Researcher: The target is a universal stress protein family protein from Streptomycetaceae, perhaps one domain of a longer chain: MSDGARVIVGVSGSLHSLTALHRAAEEARIRQAVLVPVLAWTPVGGERNYRARPCPPLLRAWQDLADARMERALEQAFGGLSVGVPVRPLVVRGEAGAVLAELADRPGDLLVVSTGAQGGLRARVQRLTGRSVTRHCLDRARCGVLVVPPSTLHEDLRALHRGIDLRELVAA
The starting binder is an 81-residue minibinder: MSLKEFRKFLKSILKKLKKLGLSEEEIIRKFAEVSELYIEENFPEDEIDEETEEELKEFHDYVVERMNEFLDEQEKEEEED

In silico complex, binder last:
Amino acid sequence: MSDGARVIVGVSGSLHSLTALHRAAEEARIRQAVLVPVLAWTPVGGERNYRARPCPPLLRAWQDLADARMERALEQAFGGLSVGVPVRPLVVRGEAGAVLAELADRPGDLLVVSTGAQGGLRARVQRLTGRSVTRHCLDRARCGVLVVPPSTLHEDLRALHRGIDLRELVAA
Amino acid sequence: MSLKEFRKFLKSILKKLKKLGLSEEEIIRKFAEVSELYIEENFPEDEIDEETEEELKEFHDYVVERMNEFLDEQEKEEEED
Repeated sequence: MSDGARVIVGVSGSLHSLTALHRAAEEARIRQAVLVPVLAWTPVGGERNYRARPCPPLLRAWQDLADARMERALEQAFGGLSVGVPVRPLVVRGEAGAVLAELADRPGDLLVVSTGAQGGLRARVQRLTGRSVTRHCLDRARCGVLVVPPSTLHEDLRALHRGIDLRELVAA
Repeated sequence: MSLKEFRKFLKSILKKLKKLGLSEEEIIRKFAEVSELYIEENFPEDEIDEETEEELKEFHDYVVERMNEFLDEQEKEEEED
């Protein structure tokens, strides 16, 4: 077993994350590596705006929501079943591309990213950079990068999920 | 949903959550969740231009202002009890 071998995968907390997580888990099994799911998040409205007008209670709540999104993504991807490799999830405040590129700093790492939306606020605020998260990783990576395209089924389910949530809140 | 409509929604949701008897922490968490859903629904996946950046700043400022007003109101109610 290779000590320190890692497969690092970007997680958005959306259904698009499932395809990337499944592929990363398979790669980790092949390599006998640790699976490292990484969810990078920023304050709602972006880091620059937050630093100009902080609100610690909201920041804590957004952090807690990011933690919950990671837990949900892993439950949806693996359902509590054994992944077959050690799993070390990380929830990190920062821009996704930068966080992933900095974390994947070993030549033996494999960095897995999706071309689709990252999901949630984090993905939305970073959607000027949706393809640019992938681009940033490709430009800065110090290891191999595996790019996973989105599933059309996941896109359909995401659209339905989003519509239901907002309308329920508005109607209340 | 426009930002104007969202502002009205934010004012009403804090009042509704308070009437449900939720703790301060639960209200803050739900408010934070609603702010995320707004961003998710209203900002394009691929591109944000200068106009959108201004909207994002206005959104952030309003969300922080409303939360600070809510927290201030909660402190006054505790002092009266």
Where does the binder sit?

Modeller: Mostly on the target helix running from P57 to R69, plus the loops around V44 to G46 and R53 to C55. Binder helix 2 lies along that helix: I28 meets P57, F31 meets L58, A32 meets A61 and W62, E33 meets L65, S35 hydrogen-bonds to W62, and E36 pairs its charge with target R69. Binder helix 3 covers the loops, with F59 on V44, H60 on N49 and Y50, D61 in a salt bridge with R53, and M67 on C55 and L58. Helix 1 reaches the target's C-terminal tail. All of this, structures and binding outcomes alike, is computed, not measured, so whether any version really binds is unknown.

Researcher: Take F9K/R29A first. F9 is on helix 1 against the target's L169 and V170; R29 is on helix 2, in a salt bridge with target D64. Does the double mutant damage the interface?

Modeller: No, binding is predicted to hold about level, so the parent stays as it is. K9 keeps contact with V170 and its side chain hydrogen-bonds to that residue's backbone, but L169 is lost. A29 gives up the salt bridge and only grazes A61 and L65. The pose also shifts, so the two swaps can't be judged separately. Together they suggest that neither the phenylalanine nor the D64 salt bridge is essential.

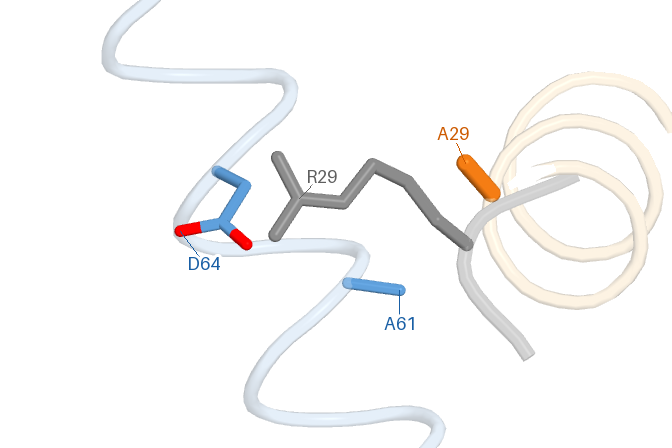
R29A, with the old side chain in gray, the new one in orange and target residues A61 and D64 in blue. Throughout, dashed lines are the polar contacts of just the one model drawn; the text goes by what most predictions agree on, which may be fewer bonds.

Researcher: Next, S35T, in the middle of helix 2, where S35 hydrogen-bonds to target W62. Is binding preserved?

Modeller: Preserved and improved, by prediction. T35 keeps the hydrogen bond to W62. Elsewhere, binder E53 gains a salt bridge with target R48, while A32 loses W62 and L56 loses G45. My inference is that threonine suits the spot because it keeps serine's hydroxyl and adds a methyl group that can fill a little more space. T35 goes into the parent.

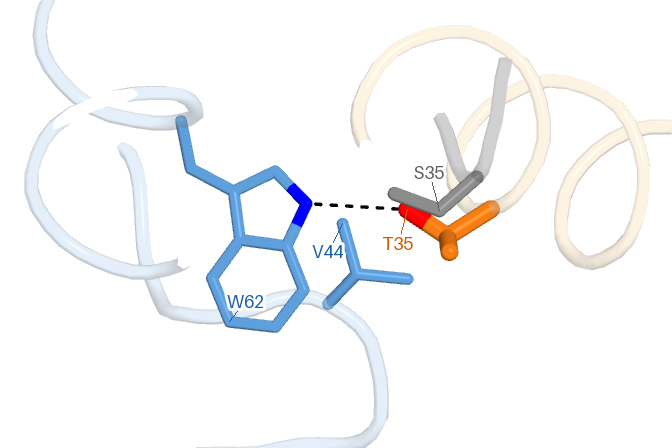
S35T beside target residues V44 and W62.

Researcher: In this new parent, R29 lies against target L65. What is the expected outcome of R29F?

Modeller: Probably much weaker binding. The mutant gets no reliable placement on the target, so there are no new contacts to interpret. The likely problem is a bulky, rigid aromatic ring where a flexible, charged chain used to lie. The parent keeps R29.

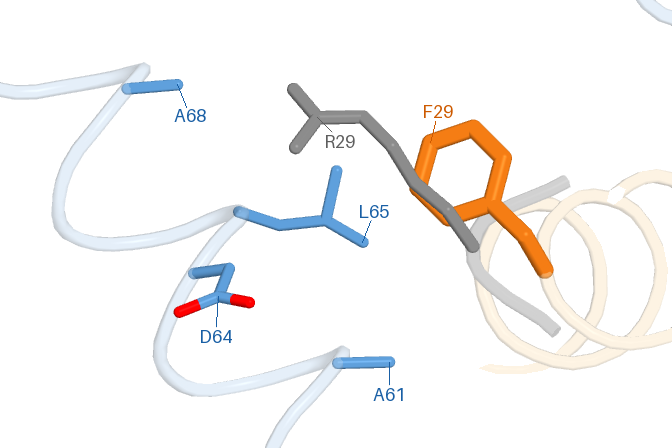
R29F laid onto the earlier design's pose, with target residues A61, D64, L65 and A68.

Researcher: And E53A? That removes the helix 3 side chain that forms the salt bridge with target R48. Does it weaken or strengthen the grip?

Modeller: Neither; the predicted grip is essentially unchanged. A53 has no lasting contact with the target, and F59 also loses its touch on G45. The salt bridge to R48 therefore seems to contribute little, perhaps because charged groups like these are also well served by water. The swap isn't carried forward.

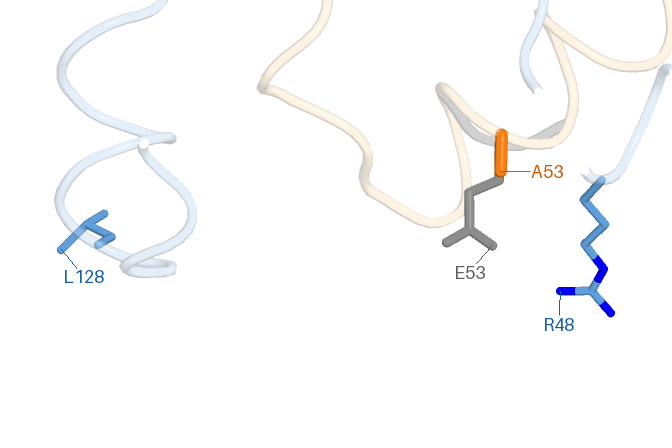
E53A near target residues R48 and L128.

Researcher: Is E41T, near the end of helix 2, something I'd regret ordering?

Modeller: Not really; binding is predicted to stay about the same. Neither E41 nor T41 holds a steady contact with the target, so a swap here has little to disturb. The E53 salt bridge with R48 disappears again, and again at no clear cost. The parent is unchanged.

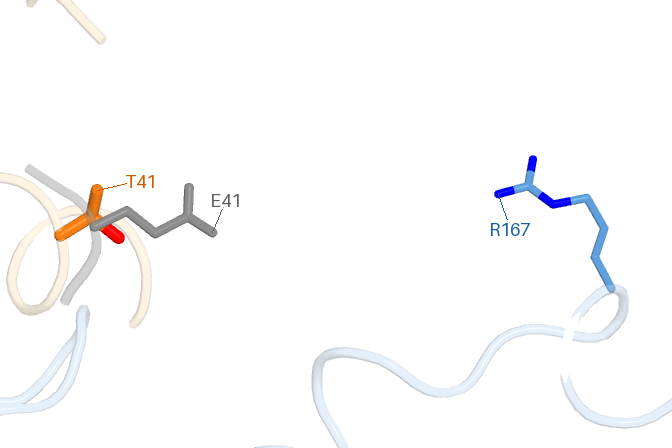
E41T, with target residue R167.

Researcher: Back to position 35, with T35M. Methionine is longer and greasier than threonine. Does it damage the interface?

Modeller: Yes, binding is predicted to suffer. M35 touches more of the target, reaching V44, L58 and W62, but the hydrogen bond to W62 is gone. Around it, I28 gains L58 and A32 regains W62, while F31 loses L58 and F59 loses both V44 and G45. The inference is that the extra greasy contact doesn't repay the lost hydrogen bond and the disturbed neighbours. T35 stays in the parent.

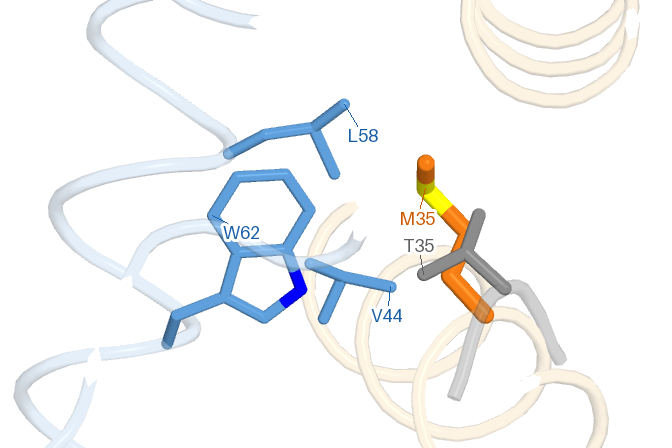
T35M with target residues V44, L58 and W62.

Researcher: Now A32F/I39L, both on helix 2. A32 sits on target A61, and I39 on V44. Is binding preserved in that mutant?

Modeller: No, it is predicted to be sharply reduced, with no trustworthy pose for either new side chain. Phenylalanine is far larger than the alanine it replaces, so crowding against the target helix is a reasonable suspicion, whereas isoleucine to leucine is a mild change. Still, the swaps were made together, so the blame can't be assigned for certain. Both are dropped.

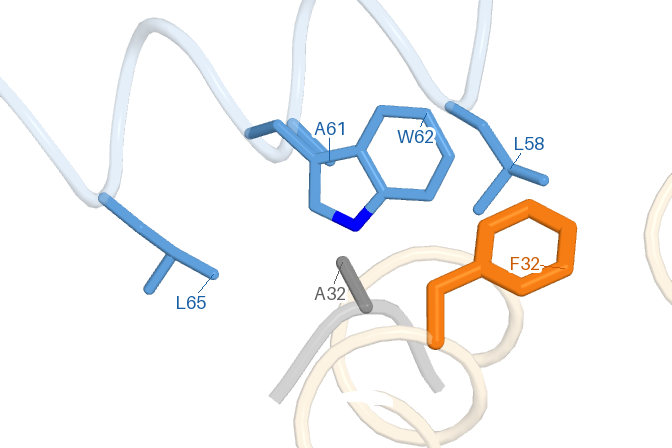
A32F laid onto the earlier design's pose, with target residues L58, A61, W62 and L65.

Researcher: What is the expected outcome of E45Y/M67W? E45 is in the loop after helix 2 and just grazes target Q118; M67 is on helix 3, against C55 and L58.

Modeller: Probably diminished binding. Y45 makes only a glancing contact, now with Q126. W67 loses L58 and merely brushes C55 and P57. The pose shifts: I28 gains L58 and K57 gains N49, but R29 loses L65, F59 loses G45 and L71 loses P57. Tryptophan may be too bulky for the place methionine fills, though the pairing leaves that unproven. The parent keeps E45 and M67.

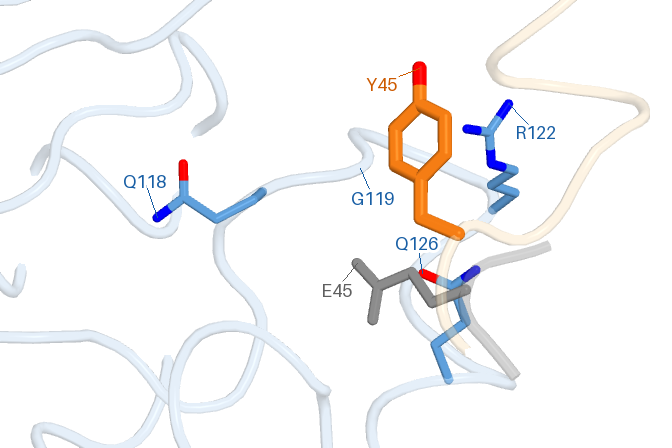
E45Y, with the old binder laid onto the new pose, and target residues Q118, G119, R122 and Q126.

Researcher: E36 packs on target V44, W62 and L65 and forms a salt bridge with R69. Does E36D, which keeps the charge but shortens the side chain, weaken or strengthen the grip?

Modeller: It weakens it, and by a large margin in the predictions. D36 still pairs with R69 and still meets V44, but it loses W62 and L65. The pose shifts too, costing R29 its contact with L65 and F59 its contact with G45. The inference is that charge alone isn't enough here: the longer glutamate also supplies packing that aspartate can't reach. E36 stays.

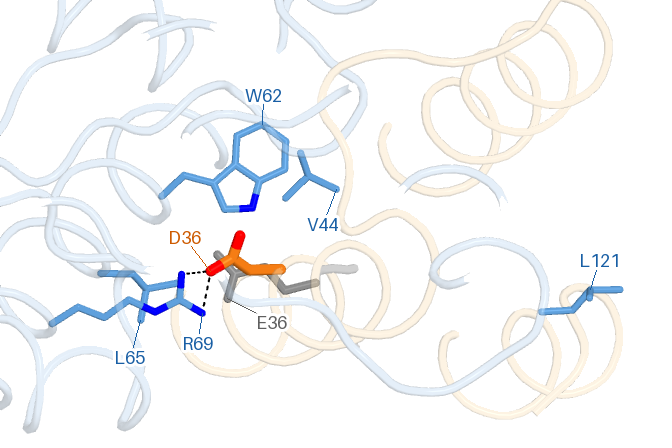
E36D with target residues V44, W62, L65, R69 and L121.

Researcher: Would I regret ordering D46F, in the loop between helices 2 and 3?

Modeller: Not really; predicted binding is about unchanged. Neither D46 nor F46 settles on the target. Other residues do pick up contacts: I39 reaches V125, the backbone of E40 hydrogen-bonds to R124, and E53 pairs with R127. Why these bring no predicted gain, the contacts don't say. The parent stands.

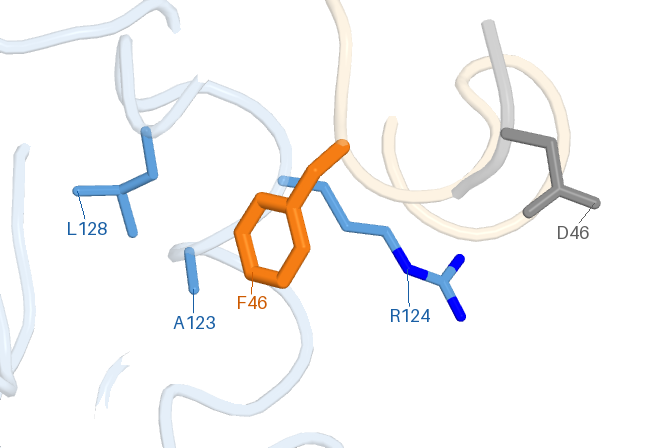
D46F, with the old binder laid onto the new pose, and target residues A123, R124 and L128.

Researcher: How about E53D/L71Y, both on helix 3? E53 bridges to target R48, and L71 packs on P57. Does the double mutant do damage?

Modeller: Yes, binding likely suffers. D53 is shorter and only skims R48 and N49, while Y71 still packs on P57 and E65 gains a salt bridge with R53. Losing the R48 bridge is a poor explanation, since E53A lost it without a clear penalty. The contacts leave this result unexplained, and neither swap is kept.

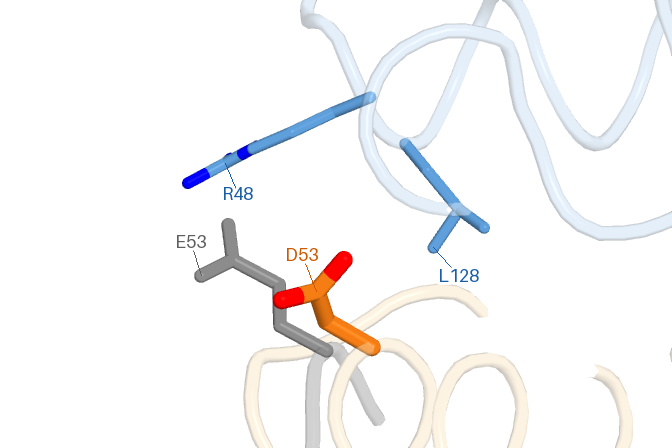
E53D near target residues R48 and L128.

Researcher: Then K16A/F31Y. K16 is on helix 1 with no steady contact in the parent; F31 is on helix 2, against target L58. Is binding preserved?

Modeller: Yes, essentially preserved, according to the predictions. A16 makes no contact either, and Y31 still packs on L58. The pose moves somewhat: K57 gains N49, while E53 loses R48 and F59 loses G45. Tyrosine keeps phenylalanine's aromatic ring, which probably explains why L58 stays covered. With no gain, the parent keeps K16 and F31.

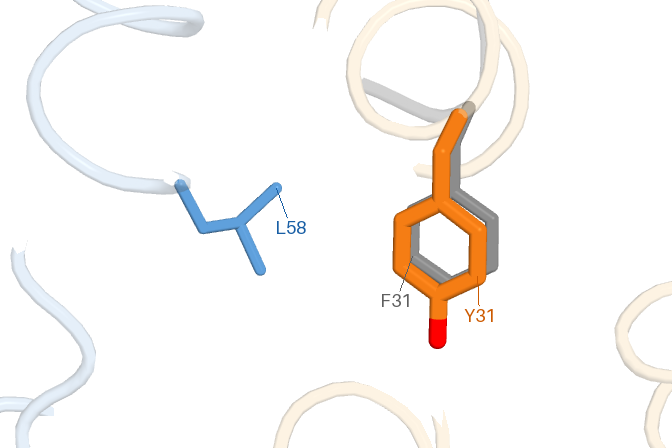
F31Y against target residue L58.

Researcher: What should I expect from F43D/D61Y? F43 is in the loop after helix 2, without steady contact; D61 is on helix 3, in a salt bridge with target R53.

Modeller: Probably diminished binding. The backbone of D43 gains a hydrogen bond to R122, and H60 gains one to the backbone of V44. Y61 still lies on R53 but has no negative charge to pair with it, and F59 loses G45. The missing charge opposite an arginine is a plausible cause, though F43D could share the blame. Both swaps are left out.

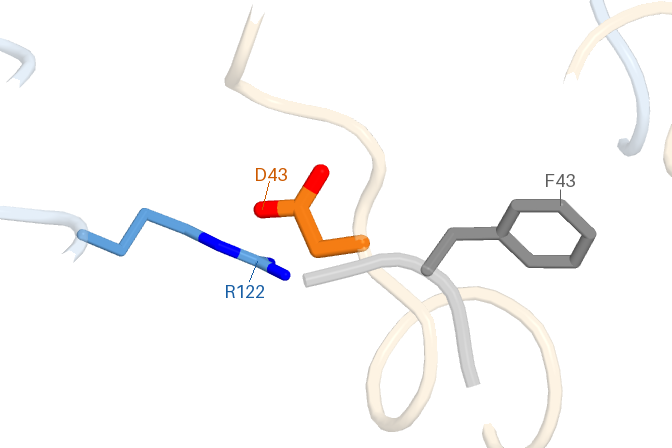
F43D, with the old binder laid onto the new pose, and target residue R122.

Researcher: Position 29 again, with R29Q: polar, but shorter and uncharged. Weaker or stronger grip?

Modeller: Neither; the grip is predicted to be essentially unchanged. Q29 only grazes A61 and L65, where R29 packed on L65, and the pose shifts, bringing binder E25 close to target D64, a pair of like charges. The arginine's contact evidently counts for little, which agrees with the tolerated F9K/R29A mutant. R29 remains in the parent.

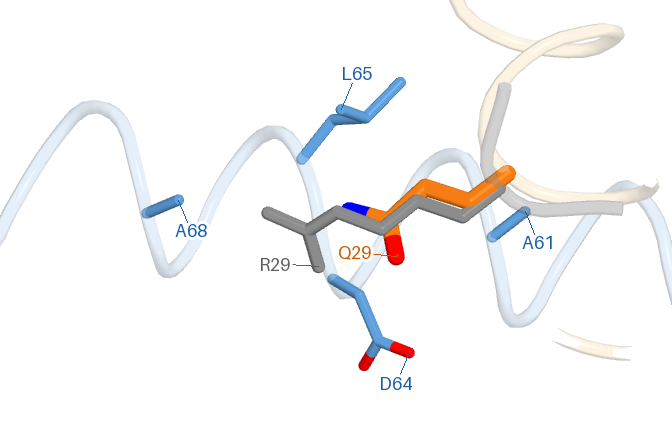
R29Q with target residues A61, D64, L65 and A68.

Researcher: Would I regret E33L/F59Y? E33 is on helix 2 against target L65, and F59 is on helix 3 against V44 and G45.

Modeller: Probably, and badly: binding is predicted to get much worse. L33 still packs on L65, but Y59 has no steady contact with the target. R29 also loses L65, and E53 trades away R48 while E45 picks up R124. Tyrosine's added polar hydroxyl may fit poorly where phenylalanine met V44, but L33 can't be cleared, since the two came together. Neither is carried forward.

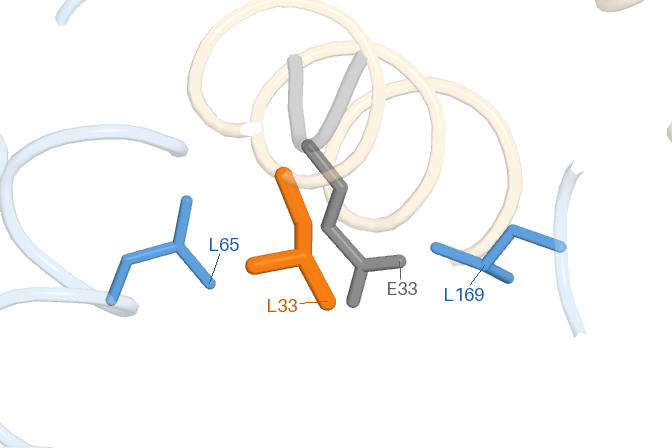
E33L with target residues L65 and L169.

Researcher: Now E33Q/I39E, both on helix 2, with E33 on target L65 and I39 on V44. Does this mutant damage the interface?

Modeller: No, it likely benefits binding. Q33 keeps its packing on L65. E39 keeps V44, and its side chain adds a hydrogen bond to the backbone of G45. The pose shifts: L56 gains G45, K57 gains N49 and H60 gains the backbone of V44, while E53 loses R48 and F59 loses G45. The new polar contact from E39 is a likely contributor, but the benefit belongs to the pair as far as anyone can tell. Both swaps join T35 in the parent.

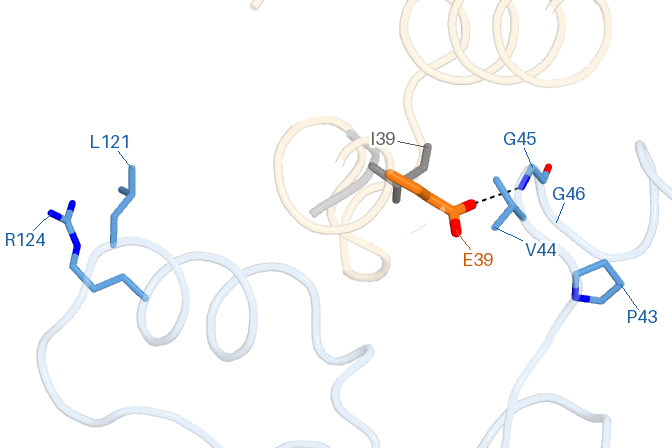
I39E with target residues P43, V44, G45, G46, L121 and R124.

Researcher: On that parent, E36G removes the side chain that meets V44, W62, L65 and R69. Is binding preserved?

Modeller: No, it is predicted to be greatly reduced, with no dependable pose. Glycine has no side chain to offer either the packing or the charge, and it also tends to loosen a helix. The parent keeps E36.

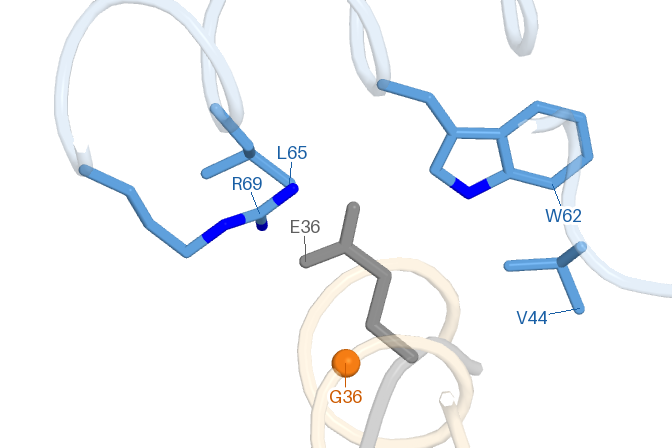
E36G laid onto the earlier design's pose, with target residues V44, W62, L65 and R69.

Researcher: So which design ends up on top?

Modeller: The last parent, which is the start plus S35T/E33Q/I39E. It is predicted to bind better than the start: MSLKEFRKFLKSILKKLKKLGLSEEEIIRKFAQVTELYEEENFPEDEIDEETEEELKEFHDYVVERMNEFLDEQEKEEEED

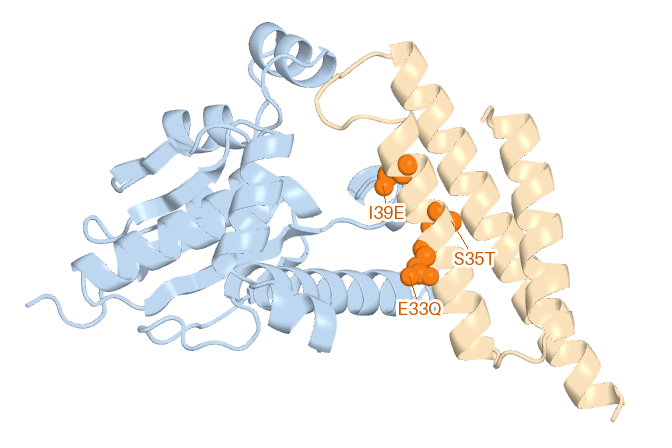
The whole final complex, with the target in pale blue, the binder in pale orange and the side chains that differ from the start as orange spheres.

Researcher: What does this target want from a binder, then?

Modeller: The predictions favor a helix 2 that fits closely along the target's P57 to R69 helix. Position 36 matters most clearly: it wants glutamate, long enough to pack on W62 and L65 while pairing with R69, since both aspartate and glycine fare far worse. Position 35 wants a compact side chain that hydrogen-bonds to W62; threonine beats serine, and methionine loses ground. Position 29 tolerates arginine or glutamine, and alanine alongside F9K, but not phenylalanine. Position 31 should stay aromatic over L58, as far as the paired tyrosine swap shows.

With less certainty, because the swaps came in pairs, glutamine at 33 and glutamate at 39 look favorable together, and alanine at 32 looks safer than phenylalanine. On helix 3, the predictions lean toward keeping F59 on V44, the negative charge of D61 opposite R53, and M67 against C55 and L58. The salt bridge from E53 to R48 looks dispensable. The things to avoid are bulky rings pressed against the target helix, and trading a well-placed polar contact for more grease.